# Side-chain choices in a minibinder for a nucleotidyltransferase domain

The target, a nucleotidyltransferase domain-containing protein from Sphingomonas solaris: MLRRSPDPCAAVTFGAMCEQIKTAIAESLKSHPSVASAWGFGSFFRGEDYHDIDILVVIEATNGRLLDISRAIRTTLLRIEHTIGTSIDLIILTETEFESRPLRDMDQLVRITA

The starting binder, a 74-residue miniprotein: QPGFSETQLANLSDAMNRLARKEGRPLREEDYPRIVERLAGPEGREKYEELRRRARGNPEAAKRALEALVREAQ

A model of the two together, with the target as the first chain:
Amino acid sequence: MLRRSPDPCAAVTFGAMCEQIKTAIAESLKSHPSVASAWGFGSFFRGEDYHDIDILVVIEATNGRLLDISRAIRTTLLRIEHTIGTSIDLIILTETEFESRPLRDMDQLVRITA
Amino acid sequence: QPGFSETQLANLSDAMNRLARKEGRPLREEDYPRIVERLAGPEGREKYEELRRRARGNPEAAKRALEALVREAQ
């Protein structure tokens, strides 16, 4: 039965949408030199039903106050939430914290940044 | 300040604000143990449980203590 034709949003495969979101996040983070890497995780990146998009940003620990750096990154990603219509659940770790793998959700990370 | 890193406090502040916005209500103490464990791991959960013990099981006092740490780190 084909009475429900693809609309433009329905014609976008999950893979294509995921790549667009990854690209948007990676491009926006280029303005933040403290960012070492960014990663996706959680249900969105596993291709499952999701309520938000889980993003991990890893930062260098040495340039200025970490809270200010964190706030600036969160502000940048809020603009992306508006564009994509979905909340971003952001976790920020320093490189040292990331190395220790402190969180359970870090077993399936999808690289966002090159 | 001993017990939570700056990044843990930043993550907690953001998560607290996001959850209150999503739920359309102020956060309750029962919201905190899961938030803390998600953002600061099992060790962070243990730190929060210590705040509860210091508060003699008064959950609102534990909640306020964590909120004060987040504010102080600002």
């Amino acid at each position: 039965m084909l009475r429900r034709s693809p609309d433009p949003c329905a014609a976008v495969t999950f893979g294509a949408m995921c790549e667009q979101i990854k690209t948007a996040i990676a491009e926006s983070l280029k303005s933040h030199p403290s960012v070492a890497s960014a990663w996706g995780f959680g249900s969105f990146f596993r291709g499952e039903d999701y309520h938000d998009i889980d993003i991990l940003v890893v930062i260098e620990a040495t340039n200025g106050r970490l809270l200010d750096i964190s706030r600036a990154i969160r502000t940048t990603l809020l603009r992306i939430e508006h564009t994509i219509g979905t909340s971003i659940d952001l976790i920020i770790l320093t490189e040292t914290e990331f190395e220790s793998r402190p969180l359970r959700d870090m077993d399936q990370l999808v690289r966002i940044t090159a | 300040q001993p017990g939570f890193s700056e990044t843990q406090l930043a993550n907690l502040s953001d998560a607290m604000n996001r959850l209150a916005r999503k739920e359309g209500r102020p956060l309750r103490e029962e919201d905190y143990p899961r938030i803390v464990e998600r953002l600061a791991g099992p060790e962070g959960r243990e730190k929060y449980e210590e705040l509860r013990r210091r508060a003699r099981g008064n959950p609102e006092a534990a909640k306020r203590a964590l909120e004060a740490l987040v504010r102080e780190a600002q």

The site spans target helices, strands and loops, with hydrophobic residues such as Leu66, Ile91 and Ile92 lying among charged ones. The binder meets it mainly through its first helix, with further contacts from Ser5 just before that helix, Arg38 and Leu39 in the second helix, and the terminal Gln74.

Nothing here is measured: structures and binding effects alike are computational predictions. Each step alters the template, meaning the best design so far, and is compared with it. Substitutions are always in the binder.

## The first helix and the loop after the second

If step 1 introduces Asn11 to Phe and Asp14 to Glu, does binding go down?

Result: Yes, predicted binding drops sharply. In the template's first helix, Asn11 rests against target Ile91 and Ile92 and hydrogen-bonds to the Ile92 backbone and Arg74, while binder Asp14 forms a salt bridge with that arginine. Phe cannot make those hydrogen bonds and Glu extends the acid's reach, but without a reliable pose, either explanation is an inference.

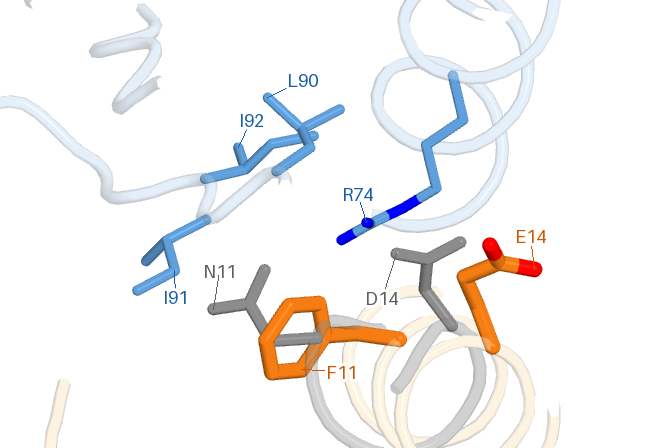
Asn11 to Phe and Asp14 to Glu laid onto the template's pose, with old side chains gray, new ones orange, and target Arg74, Leu90, Ile91 and Ile92 blue. Only one of the repeated predictions is pictured each time, with dashes for its possible hydrogen bonds; the discussion ignores those that don't recur across predictions.

What consequence do Ala40 to Ser and Pro42 to Lys have for binding in step 2?

Result: Essentially none is predicted, and the template stays. Ala40, in a loop, only grazes target Leu103, as Pro42 in the third helix does target Pro102. Neither replacement keeps a lasting contact, although binder Thr7 gains packing against target Ile92.

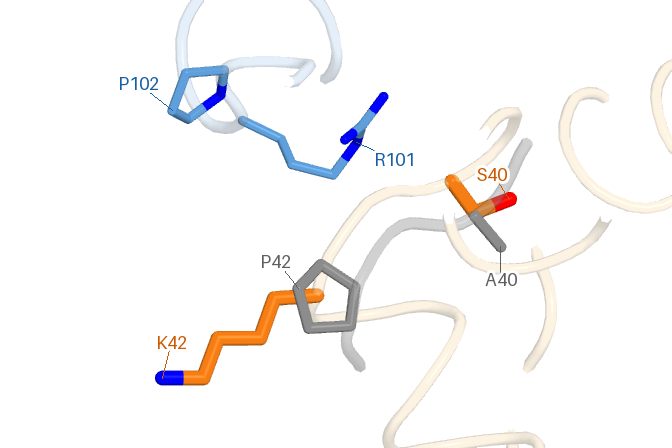
Ala40 to Ser and Pro42 to Lys, with target Arg101 and Pro102.

Is step 3, Asn11 to Ser with Asp14 to Glu, an improvement or a regression?

Result: A large predicted regression, with no dependable placement of the binder. Ser is polar but may be too short to bridge target Arg74 and the Ile92 backbone as Asn does. Glu14, shared with step 1, could equally be responsible.

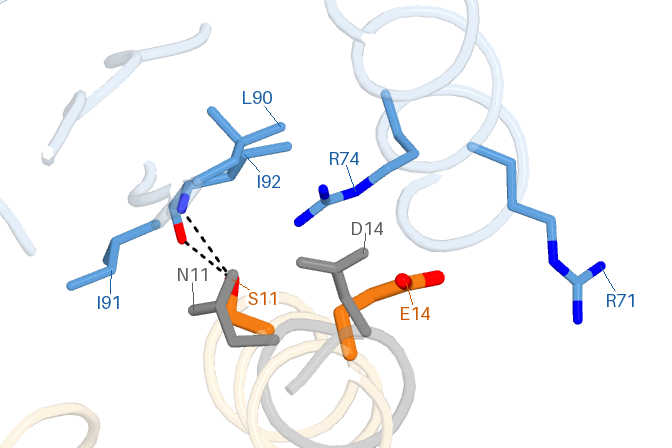
Asn11 to Ser and Asp14 to Glu, with target Arg74, Ile91 and Ile92.

What is the verdict on step 4, Thr7 to Tyr with Ala40 to Asp?

Result: Unfavourable, with much weaker predicted binding and an uncertain pose. Thr7, in the first helix, hydrogen-bonds to target Glu97, and a bulky ring may not fit there. Asp40 would also bring a charge near the target's hydrophobic Leu103.

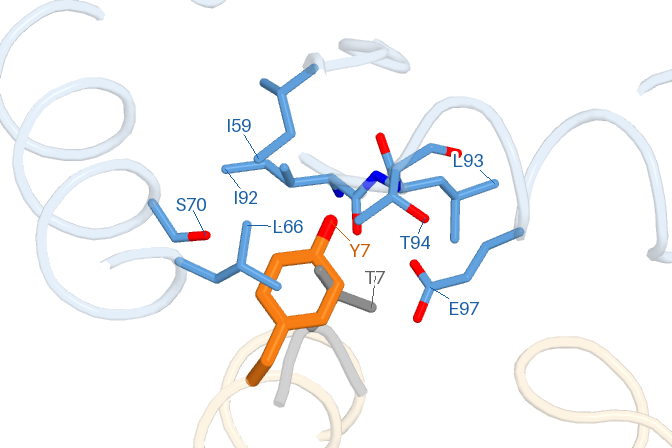
Thr7 to Tyr, with target Leu66, Ile92, Leu93 and Glu97.

## The interface edges and the charged contacts

What happens to binding in step 5, with Ala40 to Val and Ala73 to Arg?

Result: It is predicted to go down. Val40 skims target Pro102 as well as Leu103, while position 73, in the binder's fourth helix, only brushes target Leu67 before and after. These faint contacts do not explain the loss.

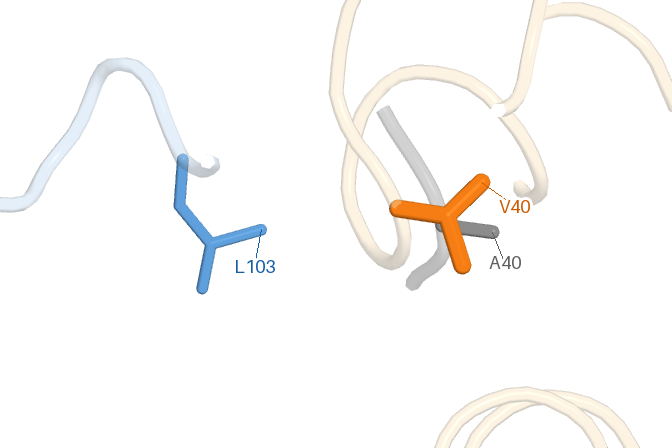
Ala40 to Val, with target Leu103.

If step 6 introduces Asp14 to Gln and Ala73 to Gln, does binding go down?

Result: Yes, computed binding falls. Gln14 still lies against target Arg74 but, being neutral, gives up the salt bridge, a plausible cause. Gln73 stays marginal, and new packing between binder Glu6 and target Leu67 does not compensate.

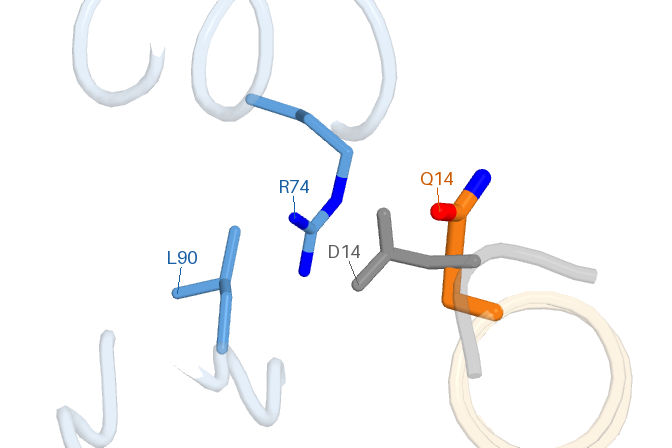
Asp14 to Gln, with target Arg74 and Leu90.

What consequence do Ser5 to Asn and Arg38 to Met have in step 7?

Result: Predicted binding becomes far weaker, and no trustworthy pose emerges. In the template, Ser5 hydrogen-bonds to target Glu97, and binder Arg38 forms salt bridges with target Asp54 and Asp89. Uncharged Met cannot pair with those acids, which may explain the drop, though Asn5 could contribute.

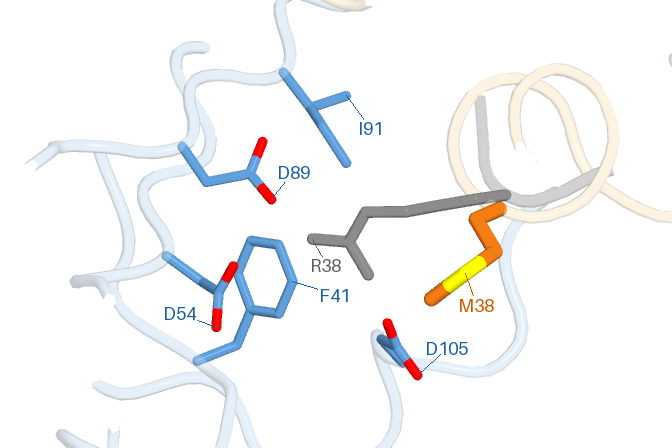
Arg38 to Met laid onto the template's pose, with target Asp54, Asp89 and Ile91.

Is step 8, Asp14 to Glu with Gln74 to Leu, an improvement or a regression?

Result: A large predicted regression, leaving the binder's position unresolved. Leu cannot reproduce the side-chain hydrogen bond from binder Gln74 to target Arg71. Glu14 again accompanies a steep loss, suggesting that charge alone is not enough there.

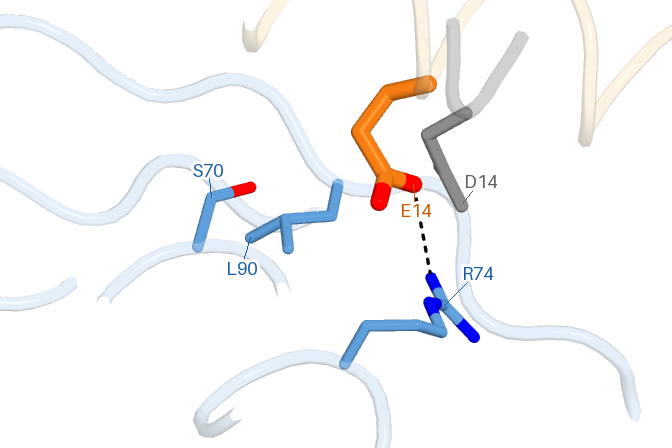
Asp14 to Glu, with target Ser70, Arg74 and Leu90.

What is the verdict on step 9, Ser5 to Thr with Lys22 to Arg?

Result: Favourable: predicted binding improves, and both substitutions enter the template. Thr5 keeps the hydrogen bond to target Glu97 and, with an extra methyl group, also packs against it. In the first helix, Lys22 hardly reaches target Asp52, whereas Arg22 forms a salt bridge with it. Either could supply the gain.

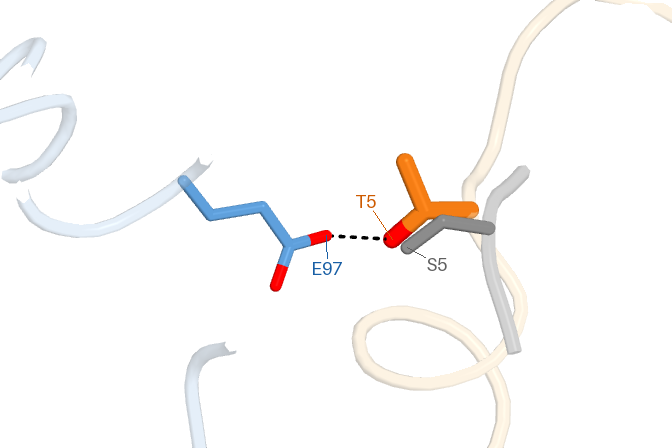
Ser5 to Thr, with target Glu97.

What happens to binding in step 10, with Asp14 to Glu and Ala73 to Leu?

Result: It is expected to fall steeply, and the complex cannot be modelled with confidence. Ala73 has only a glancing contact with target Leu67 to lose, so suspicion returns to the longer acid facing target Arg74, though Leu73 is not cleared.

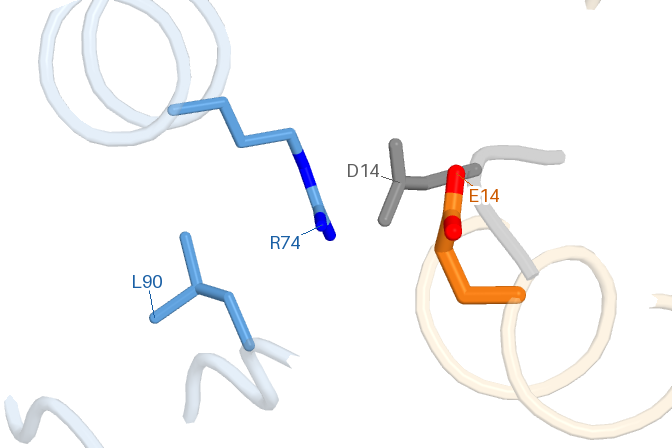
Asp14 to Glu, with target Arg74 and Leu90.

## The surfaces around target Leu67, Leu78 and Leu103

If step 11 introduces Arg18 to Tyr and Ala40 to Lys, does binding go down?

Result: No, predicted binding goes up, and both are carried forward. Arg18, in the first helix, has a salt bridge to target Glu81 and a hydrogen bond to the target's Ile88 backbone. Tyr instead spreads over target Arg74, Leu78, Glu81 and Ser87, hydrogen-bonding to Glu81 and Ser87. Binder Lys40, much longer than Ala, packs against target Ile91 and Leu103.

The added packing plausibly outweighs losses elsewhere, including the hydrogen bonds from binder Thr5 to target Glu97 and binder Asn11 to target Arg74.

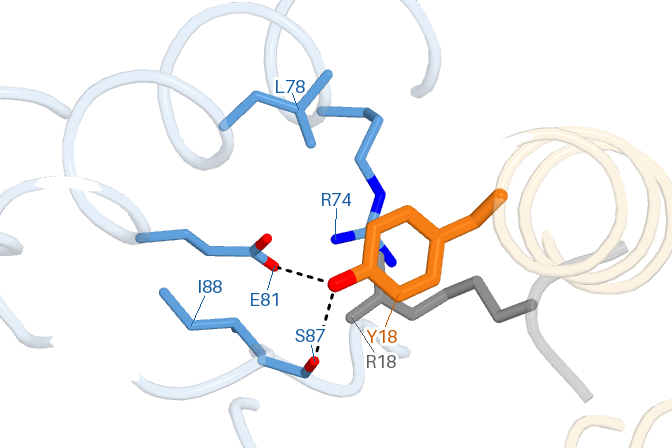
Arg18 to Tyr, with target Arg74, Leu78, Glu81 and Ser87.

What consequence do Thr7 to Met and Lys40 to Tyr have in step 12?

Result: Computed binding becomes much weaker, with no settled pose. Thr7 nestles against target Leu66, Leu93 and Glu97, and Met lacks its hydroxyl for bonding to Glu97. A rigid Tyr ring may also fit poorly where flexible Lys40 meets target Ile91 and Leu103.

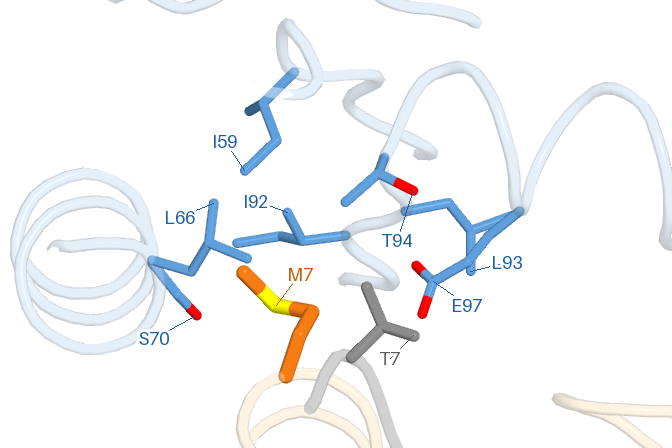
Thr7 to Met, with target Leu66, Leu93 and Glu97.

Is step 13, Asn11 to Ile with Tyr18 to Arg, an improvement or a regression?

Result: A large predicted regression, without a credible pose. Ile cannot keep Asn11's hydrogen bond to the backbone of target Ile92. Earlier templates accommodate Arg18, so Ile11 is the likelier culprit, although losing the tyrosine's packing may add to the cost.

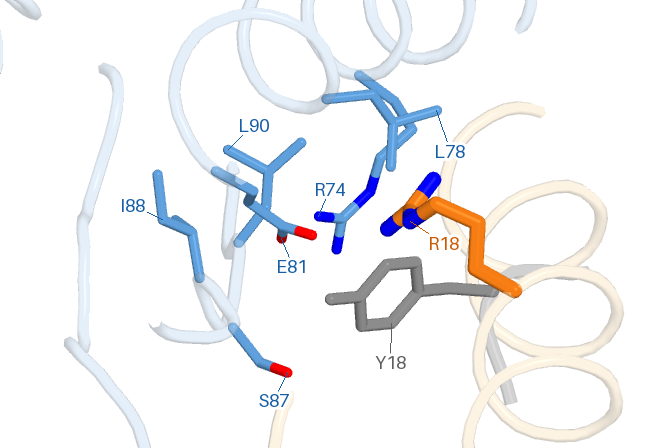
Tyr18 to Arg laid onto the template's pose, with target Arg74, Leu78, Glu81 and Ser87.

What is the verdict on step 14, Ser13 to Phe with Tyr18 to Thr?

Result: Strongly unfavourable for predicted binding. Phe13, in the first helix, presses against target Leu67, which Ser only brushes, but short Thr18 loses the tyrosine's broad contact and merely grazes target Arg74 and Asp89. The binder shifts, and its Arg22 replaces its Arg38 in the salt bridge to target Asp89. Either added bulk or lost reach could drive the movement.

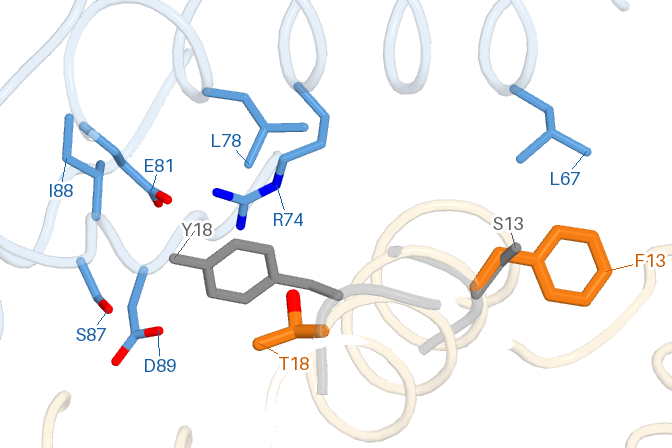
Tyr18 to Thr and Ser13 to Phe, with target Leu67, Arg74, Leu78 and Asp89.

What happens to binding in step 15, with Ala10 to Gly and Arg21 to Asn?

Result: It is predicted to drop greatly, and the binding geometry is uncertain. Both sit in the first helix, where Ala10 rests on target Leu67 and Arg21 lightly touches target Leu78. Gly removes the packing methyl group, and both replacements generally favour helices less, so the helix itself may suffer.

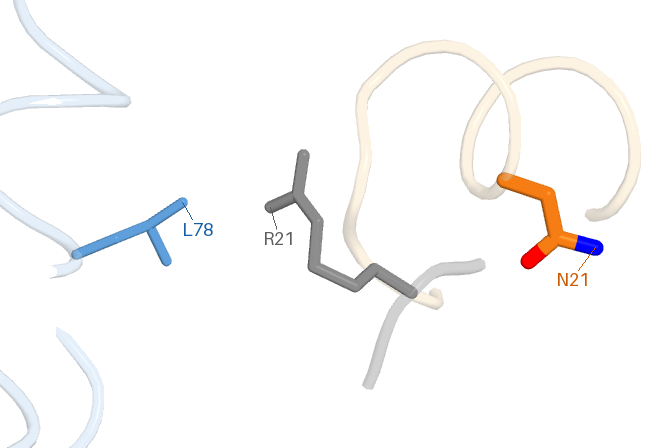
Arg21 to Asn laid onto the template's pose, with target Leu78.

If step 16 introduces Tyr18 to Met and Arg22 to Lys, does binding go down?

Result: No, predicted binding rises, and this variant becomes the template. Met18 keeps the packing against target Arg74 and Leu78, suggesting that the tyrosine's hydrogen bonds are dispensable. Binder Arg22 by now only skims target Ser87, and Lys22 has no persistent contact.

Elsewhere, binder Ala10 gains packing against target Ile92, and binder Arg38 hydrogen-bonds to the target's Leu90 backbone, though it also nears the like charge of target Arg74. The benefit may partly lie in these adjustments.

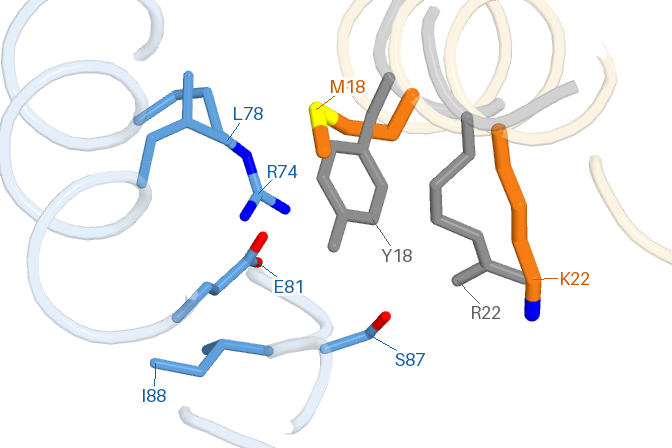
Tyr18 to Met and Arg22 to Lys, with target Arg74, Leu78, Glu81 and Ser87.

What consequence do Asp14 to Glu and Met18 to Gln have in step 17?

Result: Predicted binding becomes far weaker. Glu14 retains the salt bridge to target Arg74 and adds contact with target Leu90, while polar Gln18 keeps target Arg74 but loses Leu78. The binder moves, and its Thr7 and Ala10 lose their packing against target Ile92. The longer acid may preserve its pairing at the expense of the helix's fit, although its effect is not isolated.

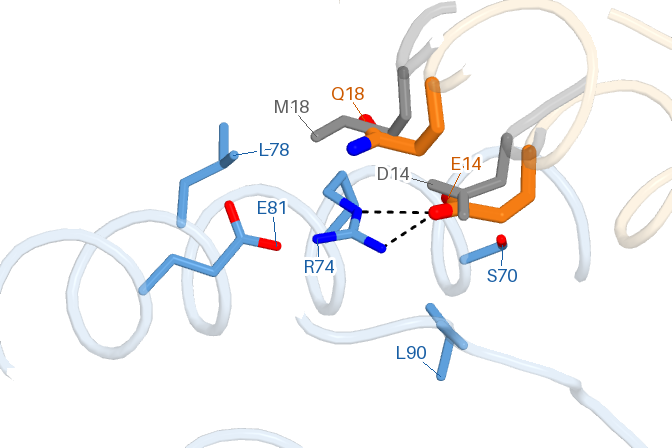
Asp14 to Glu and Met18 to Gln, with target Arg74, Leu78 and Leu90.

## The interface as a whole

The best design overall comes from step 16: QPGFTETQLANLSDAMNMLARKEGRPLREEDYPRIVERLKGPEGREKYEELRRRARGNPEAAKRALEALVREAQ

It differs from the start by Ser5 to Thr, Arg18 to Met and Ala40 to Lys, with position 22 back at Lys. Its predicted binding is far better than the starting design's, and its interface is modelled with confidence.

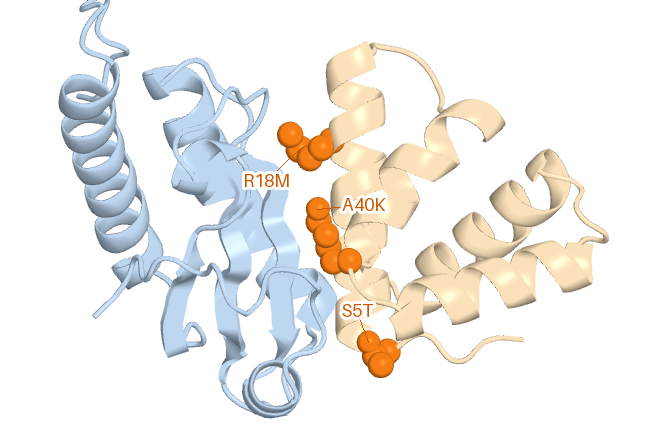
The final complex, with the target pale blue, the binder pale orange and side chains that differ from the start as orange spheres.

The predictions favour compact side chains along the binder's first helix: Thr7 hydrogen-bonding to target Glu97, Ala10 against target Leu67 and Ile92, Asn11 bonding to the target's Ile92 backbone, and Asp14 paired with target Arg74.

Farther along, they favour reach. Binder position 18 does best with a sizeable side chain that covers target Leu78, such as Met or Tyr. Binder Arg38 supplies a positive charge for target Asp89, and long, flexible Lys40 lies against target Phe41, Ile91 and Leu103.

The predictions discourage lengthening or neutralising the binder's Asp14, replacing Asn11 or Arg38, enlarging Thr7, and placing Gly at 10 or Thr or Gln at 18. Because every step changes two residues, these preferences remain inferences, with the warning against Glu14 recurring most consistently.